The target is a DUF3077 domain-containing protein from Ramlibacter, possibly just one domain of it.

Target sequence: MTQPSEGTPVTFGMLQQALDECGQATGFALAGALNTAGTDRSRLLAIAESLQTLTMEGRFPGASGHCMGGIVHGMQSFLMAGEKEEGAPLL

Starting nanobody, numbered sequentially along the chain: EVQLVESGGGVVQPGGSLRLSCVASRIDVRYSRMAWYRQTPGNQRDWLATILSDGSLAYADSVKGRFTVSRDNAKNTVYLQMNSLRPEDTALYYCRDQLYRYWGQGTLVTVSS

Computed backbone of the complex, before any changes:
Amino acid sequence: MTQPSEGTPVTFGMLQQALDECGQATGFALAGALNTAGTDRSRLLAIAESLQTLTMEGRFPGASGHCMGGIVHGMQSFLMAGEKEEGAPLL
Amino acid sequence: EVQLVESGGGVVQPGGSLRLSCVASRIDVRYSRMAWYRQTPGNQRDWLATILSDGSLAYADSVKGRFTVSRDNAKNTVYLQMNSLRPEDTALYYCRDQLYRYWGQGTLVTVSS
Repeated sequence: MTQPSEGTPVTFGMLQQALDECGQATGFALAGALNTAGTDRSRLLAIAESLQTLTMEGRFPGASGHCMGGIVHGMQSFLMAGEKEEGAPLL
Repeated sequence: EVQLVESGGGVVQPGGSLRLSCVASRIDVRYSRMAWYRQTPGNQRDWLATILSDGSLAYADSVKGRFTVSRDNAKNTVYLQMNSLRPEDTALYYCRDQLYRYWGQGTLVTVSS
């Protein structure tokens, strides 16, 4: 379905979703660029883990926290591609 | 540092039910691949179930239809609902983050008649 009609107020939830989606694309692209530049997987995991910890600790207040949450998610999506699970079937 | 804390284990009769909880710190379960495992003495940890960030679920054949994984993003918690419990389900149950590979401390489930 299409977006709400003109004149519909933007909700706090809609803003949070937009920040998360933009962050996800950015984080995926960032992880991909670092990978192409030769950053190994263990370093990418360390970066993603550090950013997640800082975000959960509230080091990025307000809108920046929602954006950073998305960025972490995007990096994690890149890193999950091709990941083998111990004893579990792959997706 | 990341911590995963399981709770909800206990003693239950065959046919009973339990709900296990795994509360995560410093990882966001909304974006995580979280899994449940169990371990009996002298054996490796066996995979039971996985919940992906998109909500997709996978179960081992031994528990399919009896166990259900869910999560509550507001509480940063993953659950394992265990129904129709059998004595062979007696084990130490663990949750795990499958990307960063952290384990919880485990919670003991005992099913005895």

Nobody has measured binding here; every structure and effect comes from computational prediction.

We begin with p.Tyr31Pro, p.Arg96Gln and p.Tyr100Leu in the nanobody, and the modelled interface deteriorates sharply. No reliable placement emerges. In the parent, our best design so far, Tyr31 of CDR1 hydrogen-bonds to target Asp20 and Gln76. Tyr100 of CDR3 lies against target Leu45, Ala48 and Glu49 and also bonds to Gln76. Proline constrains the backbone and leucine lacks the ring and hydroxyl, so either could be responsible.

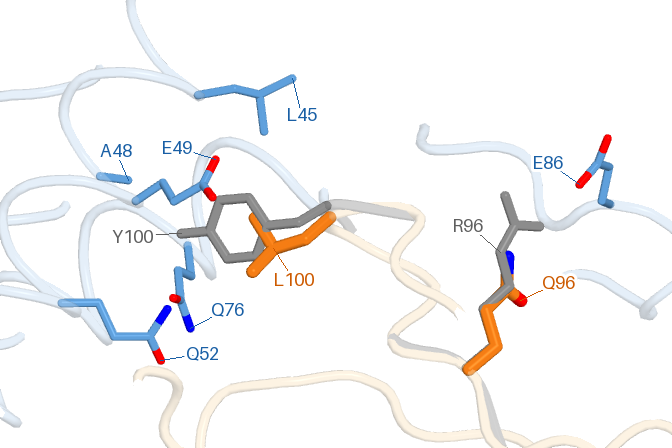
Here p.Tyr100Leu and p.Arg96Gln are overlaid on the parent's pose near target Leu45, Glu49, Gln76 and Glu86, with old side chains gray, new ones orange and target residues blue. Each close-up shows one of several predicted models, with close polar atoms joined by dashes; only those that persist from model to model count as bonds in the text.

The next candidate carries p.Tyr31Ala, p.Thr50Gly and p.Arg96Lys. It is a far poorer predicted binder, with no dependable pose. Alanine removes the ring that rested on target Gly69 and His73. Binder positions 50 and 96 had no consistent contacts, though glycine might loosen CDR2. We cannot separate these effects.

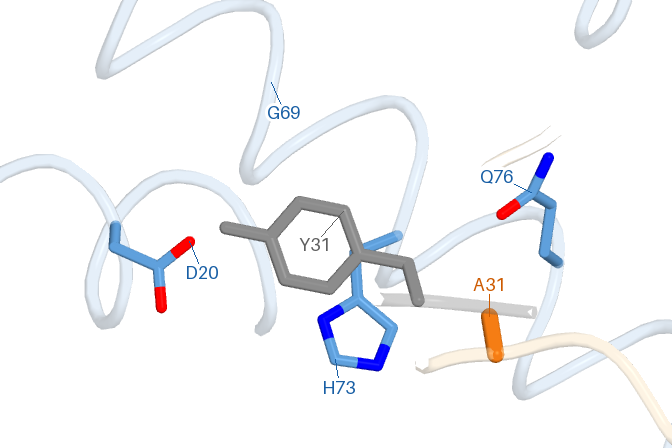
We see p.Tyr31Ala beside target Asp20, Gly69, His73 and Gln76.

Together, p.Ser32Leu and p.Ser56Lys are predicted to be tolerated. Binder Ser32 only grazed target Gln52, and leucine also brushes Gln76 and Met80, while Lys56 in CDR2 stays out of contact. Binder Tyr31 loses its hydrogen bonds and Arg26 gains one to target Thr53. With no net gain, we keep the parent.

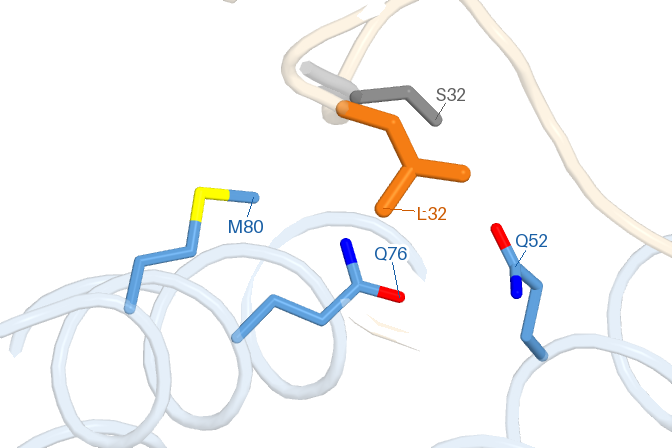
This is p.Ser32Leu with target Gln52, Gln76 and Met80.

With p.Arg33Phe and p.Leu99Trp, computed binding goes down steeply, and the model cannot settle on a complex. Binder Leu99, in CDR3, nestled among target Leu45, Gln76, Leu79 and Met80, and Arg33 also leaned on Met80. Two bulky rings may crowd this largely hydrophobic patch.

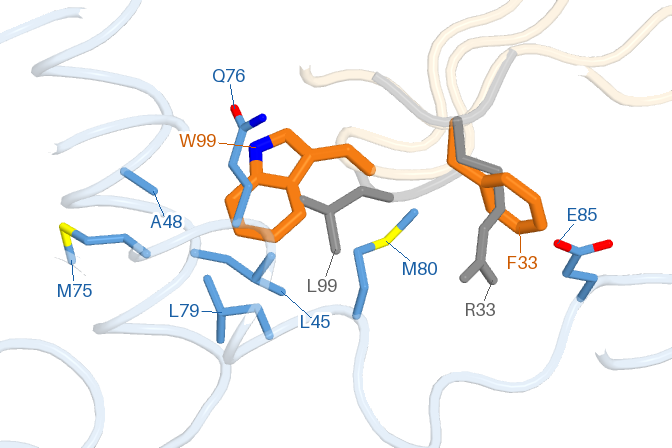
The parent's pose holds p.Leu99Trp and p.Arg33Phe near target Leu45, Leu79 and Met80.

Now take p.Ser32Gly and p.Tyr102Phe. This candidate is much less likely to bind, by the model, and its position is uncertain. Binder Tyr102 in CDR3 hydrogen-bonded to target Glu49, which phenylalanine cannot do without a hydroxyl. Glycine may also make CDR1 too flexible.

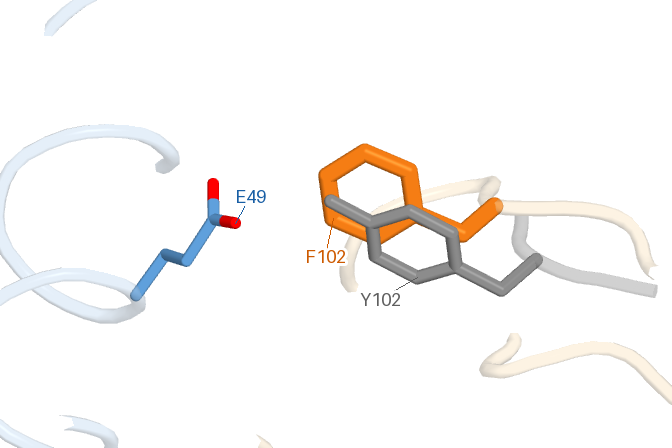
Here p.Tyr102Phe appears beside target Glu49.

The pair p.Thr50Gln and p.Arg96Lys leaves computed binding about level, and the parent stays. Neither binder position holds a steady contact, before or after. Since Lys96 is acceptable here, suspicion for the second candidate shifts toward Ala31, Gly50 or their combination.

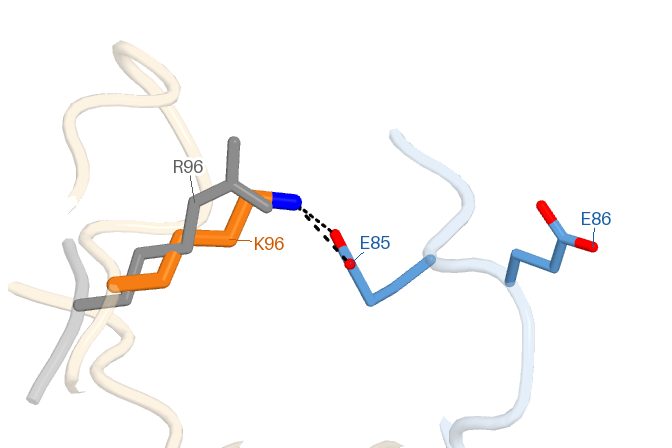
We see p.Arg96Lys near target Glu85 and Glu86.

Next come p.Ile27Val, p.Arg33Lys and p.Tyr102Phe, predicted to be severely damaging. The complex is no longer placed reliably. The first two shorten binder side chains that touched target Gln52 and Met80, respectively. The third again removes the hydroxyl that met target Glu49, making it a recurring suspect, though never tested alone.

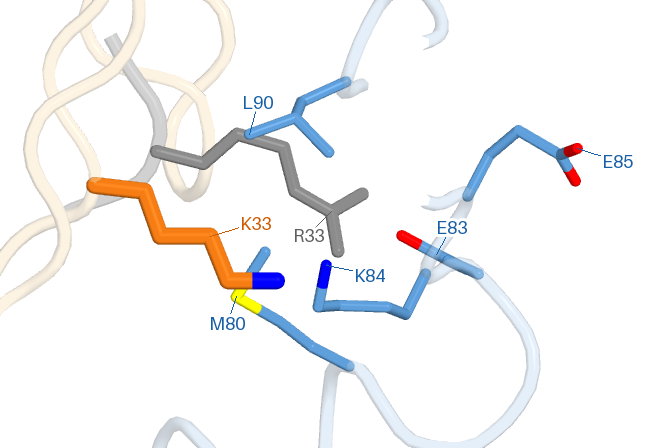
This is p.Arg33Lys among target Met80, Glu83 and Glu85.

With p.Asp28Met and p.Leu52Thr, the modelled interface improves. Binder residue 28, in CDR1, keeps its backbone hydrogen bond to target Gln52 and its contact with Met56, and now also nestles against Gln52, Thr55 and Val72. A flexible, nonpolar side chain plausibly suits that surface better than a carboxylate. In CDR2, Thr52 touches target Leu91 as leucine did. Binder Arg30 gains a salt bridge to target Asp20, and Ser53 a hydrogen bond to target His73. The credit is shared, and this becomes the parent.

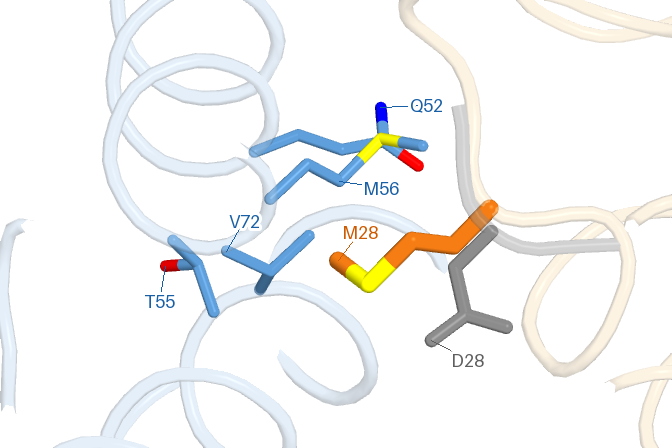
Here p.Asp28Met faces target Gln52, Thr55, Met56 and Val72.

The replacements p.Arg33Ala and p.Thr50Phe are predicted to be tolerated, without displacing the parent. Binder Ala33 still reaches target Met80 but gives up Leu91, which residue 50 touches both before and after. Framework Tyr37 loses a hydrogen bond to target Glu85. The long arginine appears dispensable.

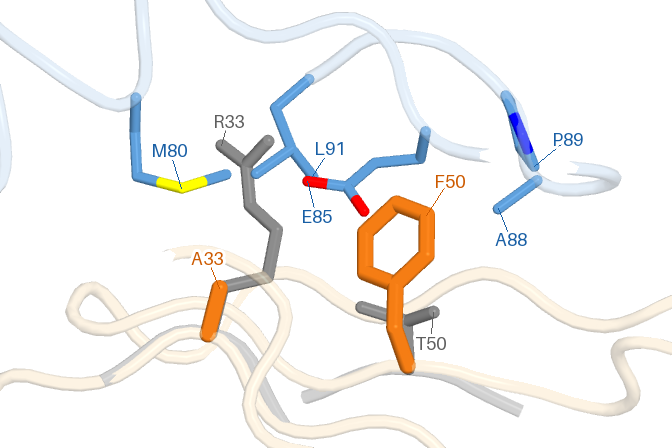
We see p.Thr50Phe and p.Arg33Ala around target Met80, Pro89 and Leu91.

Combining p.Tyr31Ser with p.Arg101Lys gives a better predicted binder. Binder Ser31 gives up target Asp20 and Gly69 but still touches His73 and hydrogen-bonds to Gln76, so the ring is not essential. In CDR3, Lys101 keeps the salt bridge to target Glu83, adds one to Glu85 and bonds to the backbone of Lys84. Binder Arg96 also pairs with Glu85, and Arg26 bonds to target Gln52, although Ile27 and Met28 shed some contact. Either replacement could drive the gain, and both go forward.

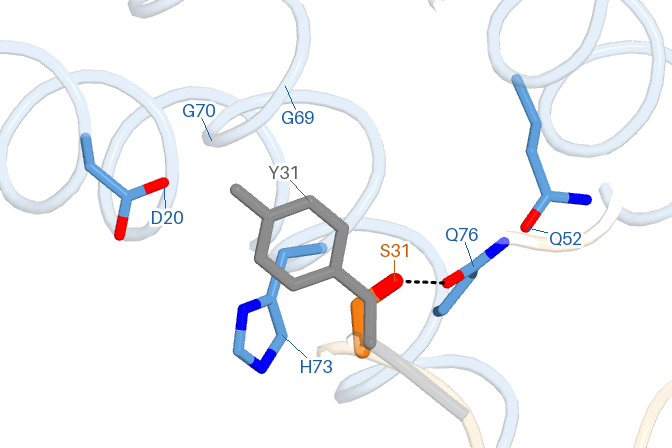
This is p.Tyr31Ser with target Asp20, His73 and Gln76.

On this new parent, p.Leu99Gln and p.Tyr102Leu send computed binding far down, leaving no trustworthy pose. Glutamine brings a polar amide to the patch formed by target Leu45, Leu79 and Met80, while leucine cannot hydrogen-bond to target Glu49. Both are plausible costs.

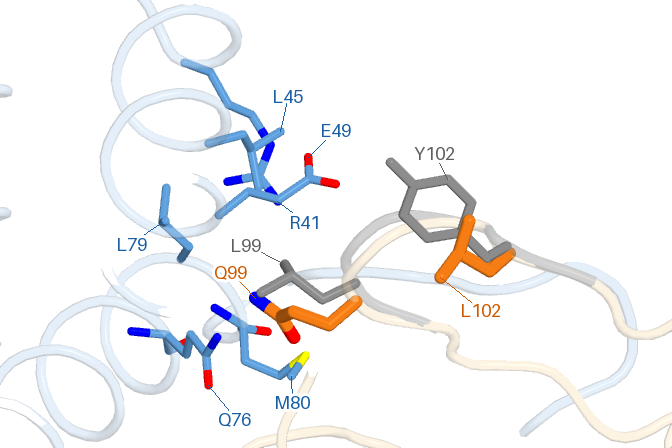
Overlaid on the parent's pose, p.Leu99Gln and p.Tyr102Leu lie near target Leu45, Glu49, Leu79 and Met80.

A candidate with p.Arg26Glu, p.Leu99Lys and p.Tyr102His is far less likely to bind, by the model, which finds no convincing arrangement. Binder Arg26 in CDR1 formed a salt bridge with target Glu57, so glutamate would invite repulsion. Lysine puts a charge in the hydrophobic patch, and histidine may fall short of target Glu49.

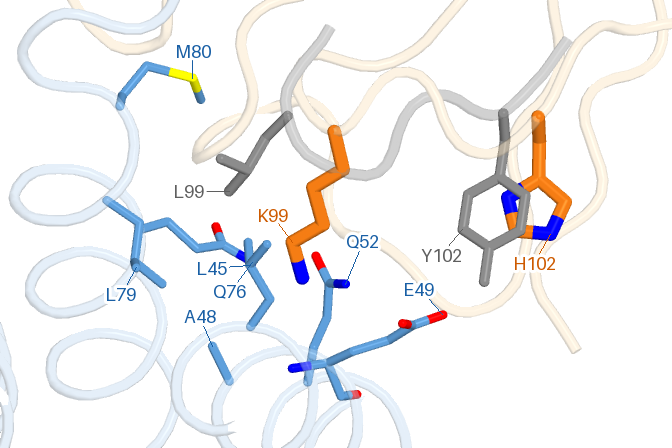
The parent's pose holds p.Leu99Lys and p.Tyr102His near target Leu45, Glu49 and Leu79.

The modelled interface also deteriorates badly with p.Leu99Thr and p.Lys101His, and placement becomes unreliable. Threonine is shorter and more polar than the leucine that reached target Leu79 and Met80. Histidine, usually uncharged, is probably a weak substitute for lysine beside target Glu83 and Glu85.

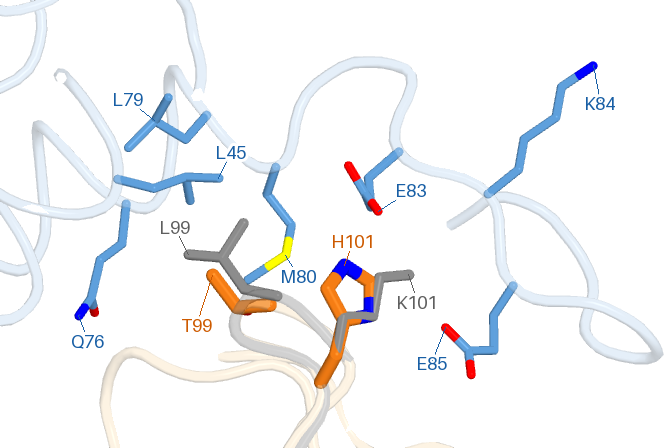
Here p.Lys101His and p.Leu99Thr are laid onto the parent's pose near target Leu79, Met80, Glu83 and Glu85.

Now consider p.Ile27Thr, p.Ser31Ile and p.Tyr102Asn. They are predicted to be highly damaging, with no clear pose. Binder Ile27 only skimmed the target. Branched isoleucine may fit awkwardly where Ser31 met target His73 and Gln76, and asparagine lacks tyrosine's reach toward target Glu49.

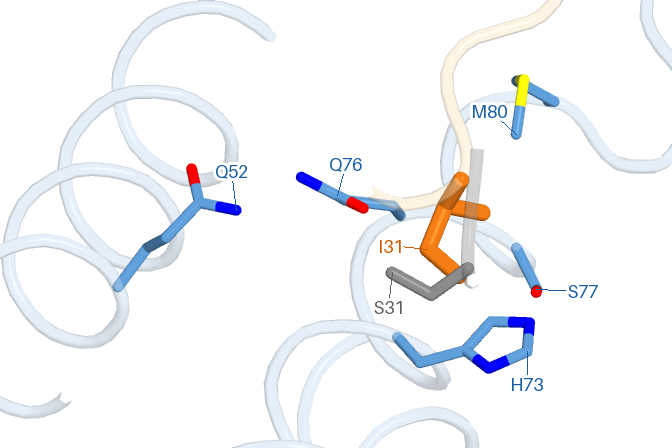
We see p.Ser31Ile beside target His73, Gln76 and Ser77.

Introducing p.Met28Tyr and p.Gln98His makes a much poorer predicted binder that the model cannot position with confidence. A rigid ring may not fit where methionine lay among target Gln52, Met56 and Val72. Binder Gln98 in CDR3 rested against target Glu85, so its replacement may contribute too.

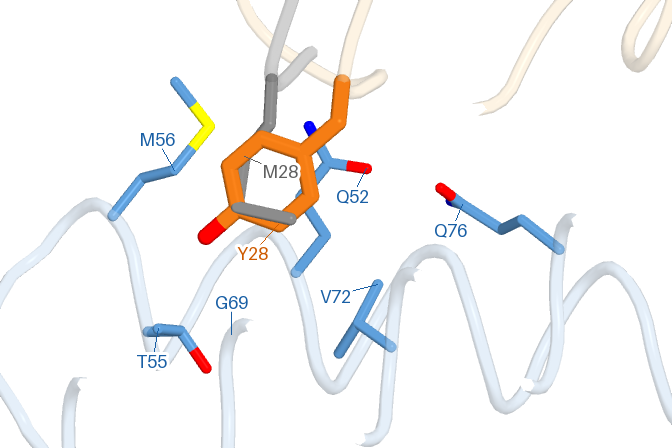
This is p.Met28Tyr among target Gln52, Met56 and Val72.

With p.Ser31Ala and p.Arg96Ser, computed binding hardly moves, and we retain the parent. Binder Ala31 still touches target His73 and bonds to Gln76 through its backbone, so alanine can work here. Binder positions 96 and 101 both lose their salt bridges to target Glu85, and Tyr100 loses touch with target Ala48. Those contacts seem optional.

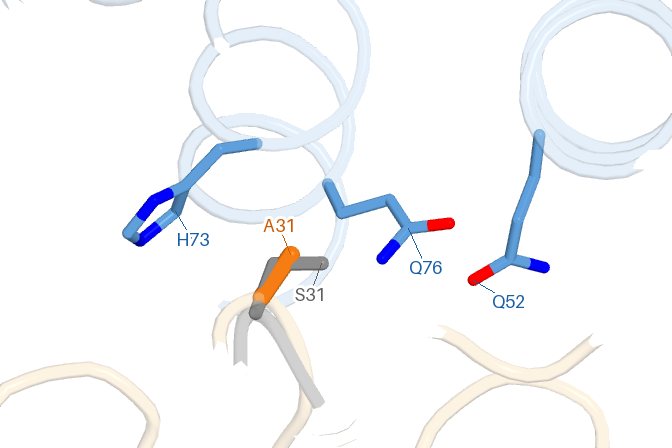
Here p.Ser31Ala sits near target Gln52, His73 and Gln76.

The combination of p.Met28Asp and p.Ser32Leu is predicted to be strongly damaging. Binder Asp28 keeps the backbone bond to target Gln52 and contact with Met56, but no longer lies against Gln52 or Val72. Binder Leu32 now presses on target Gln76, and the bridges to target Glu85 disappear. Leu32 and the loss of those bridges were each tolerated before, which points toward methionine's nonpolar contacts as the important loss.

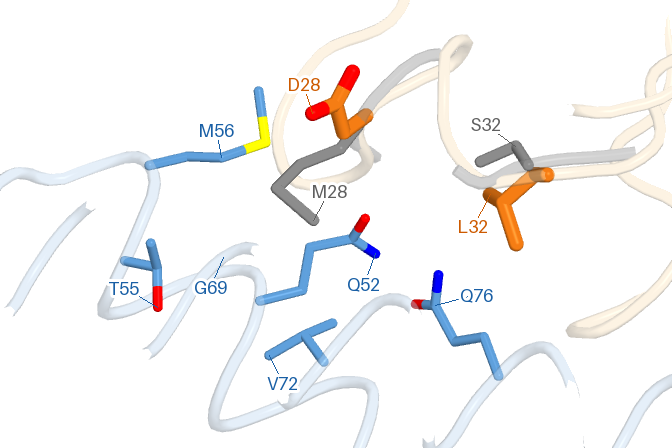
We see p.Met28Asp and p.Ser32Leu with target Gln52, Met56, Val72 and Gln76.

Next, p.Arg33Val, p.Ser53Pro and p.Leu57Thr are predicted to be advantageous. Binder Val33 keeps contact with target Met80 but drops arginine's hydrogen bond to the Leu91 backbone. In CDR2, Pro53 gives up serine's bond to target His73 and only brushes it, while position 57 remains out of contact. The bridges to target Glu85 go too. The contacts do not explain the gain, though proline might stiffen the loop. This becomes the parent.

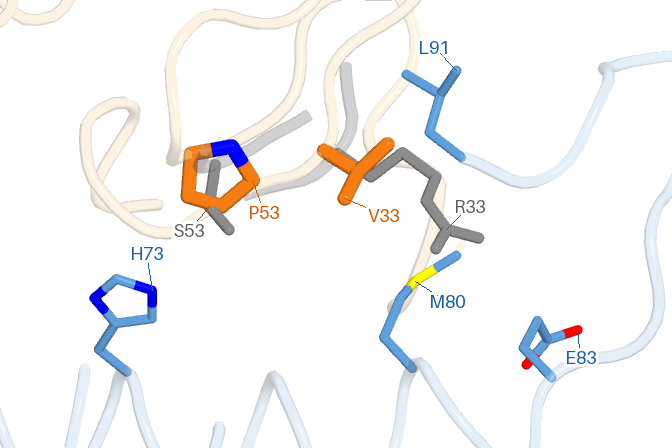
This shows p.Arg33Val and p.Ser53Pro near target His73, Met80 and Leu91.

With p.Met28Asp, p.Ser31Tyr and p.Ser32Leu, computed binding goes down, so the parent stands. Binder Asp28 touches target Gln52 and Met56 but again misses Val72. Binder Tyr31 meets target His73 and Gln76 much as serine did, and Leu32 leans on Gln76. Binder Arg30 also loses its salt bridge to target Asp20. This again fits a preference for Met28, without isolating it.

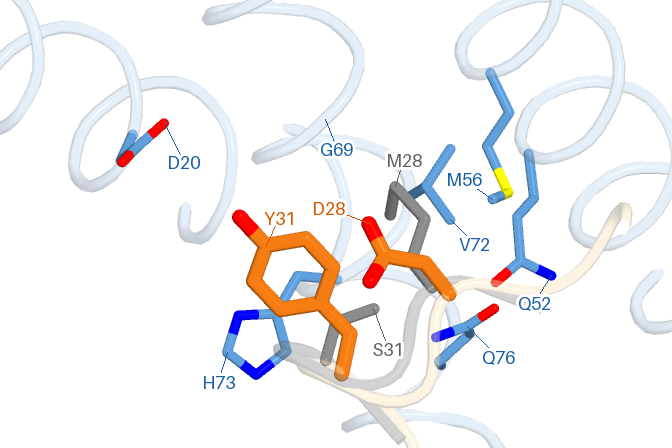
Here p.Met28Asp and p.Ser31Tyr face target Met56, Val72, His73 and Gln76.

The best design therefore carries p.Asp28Met, p.Tyr31Ser, p.Arg33Val, p.Leu52Thr, p.Ser53Pro, p.Leu57Thr and p.Arg101Lys. It is a far better predicted binder than the starting nanobody, and its interface is modelled with confidence.

Its sequence is: EVQLVESGGGVVQPGGSLRLSCVASRIMVRSSVMAWYRQTPGNQRDWLATITPDGSTAYADSVKGRFTVSRDNAKNTVYLQMNSLRPEDTALYYCRDQLYKYWGQGTLVTVSS

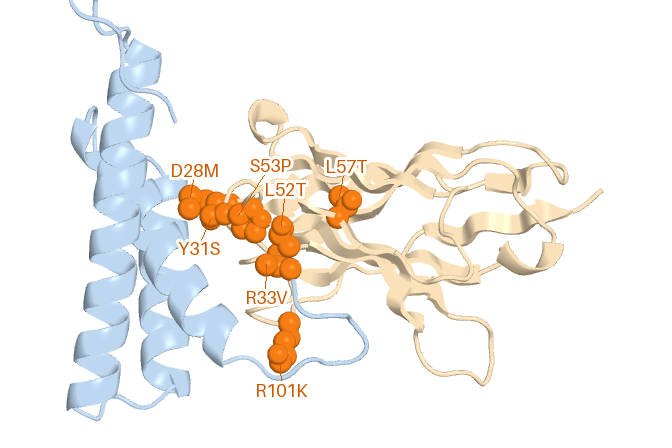
The whole final complex has the target in pale blue and the binder in pale orange, with side chains that differ from the start as orange spheres.

So what does this target want? In CDR3, the predictions favor a medium-sized aliphatic Leu99 against target Leu45, Leu79 and Met80. They favor aromatic, hydrogen-bonding Tyr100 and Tyr102 toward target Gln76 and Glu49, and a positive charge at 101 for target Glu83.

In CDR1, they favor flexible, nonpolar Met28 against target Met56 and Val72, with arginines at 26 and 30 facing target Glu57 and Asp20. Small residues suffice at 31, beside target His73 and Gln76, and at 33, beside target Met80. Framework Trp47 and CDR2 Thr52 cover the target's tail from Gly87 to Leu91, while salt bridges to target Glu85 appear expendable.

The predictions argue against polar, charged or oversized residues at binder position 99, against aspartate or a bulky ring at 28, and against disturbing the tyrosines at 100 and 102. Every replacement came with others, so these preferences remain inferences from combinations.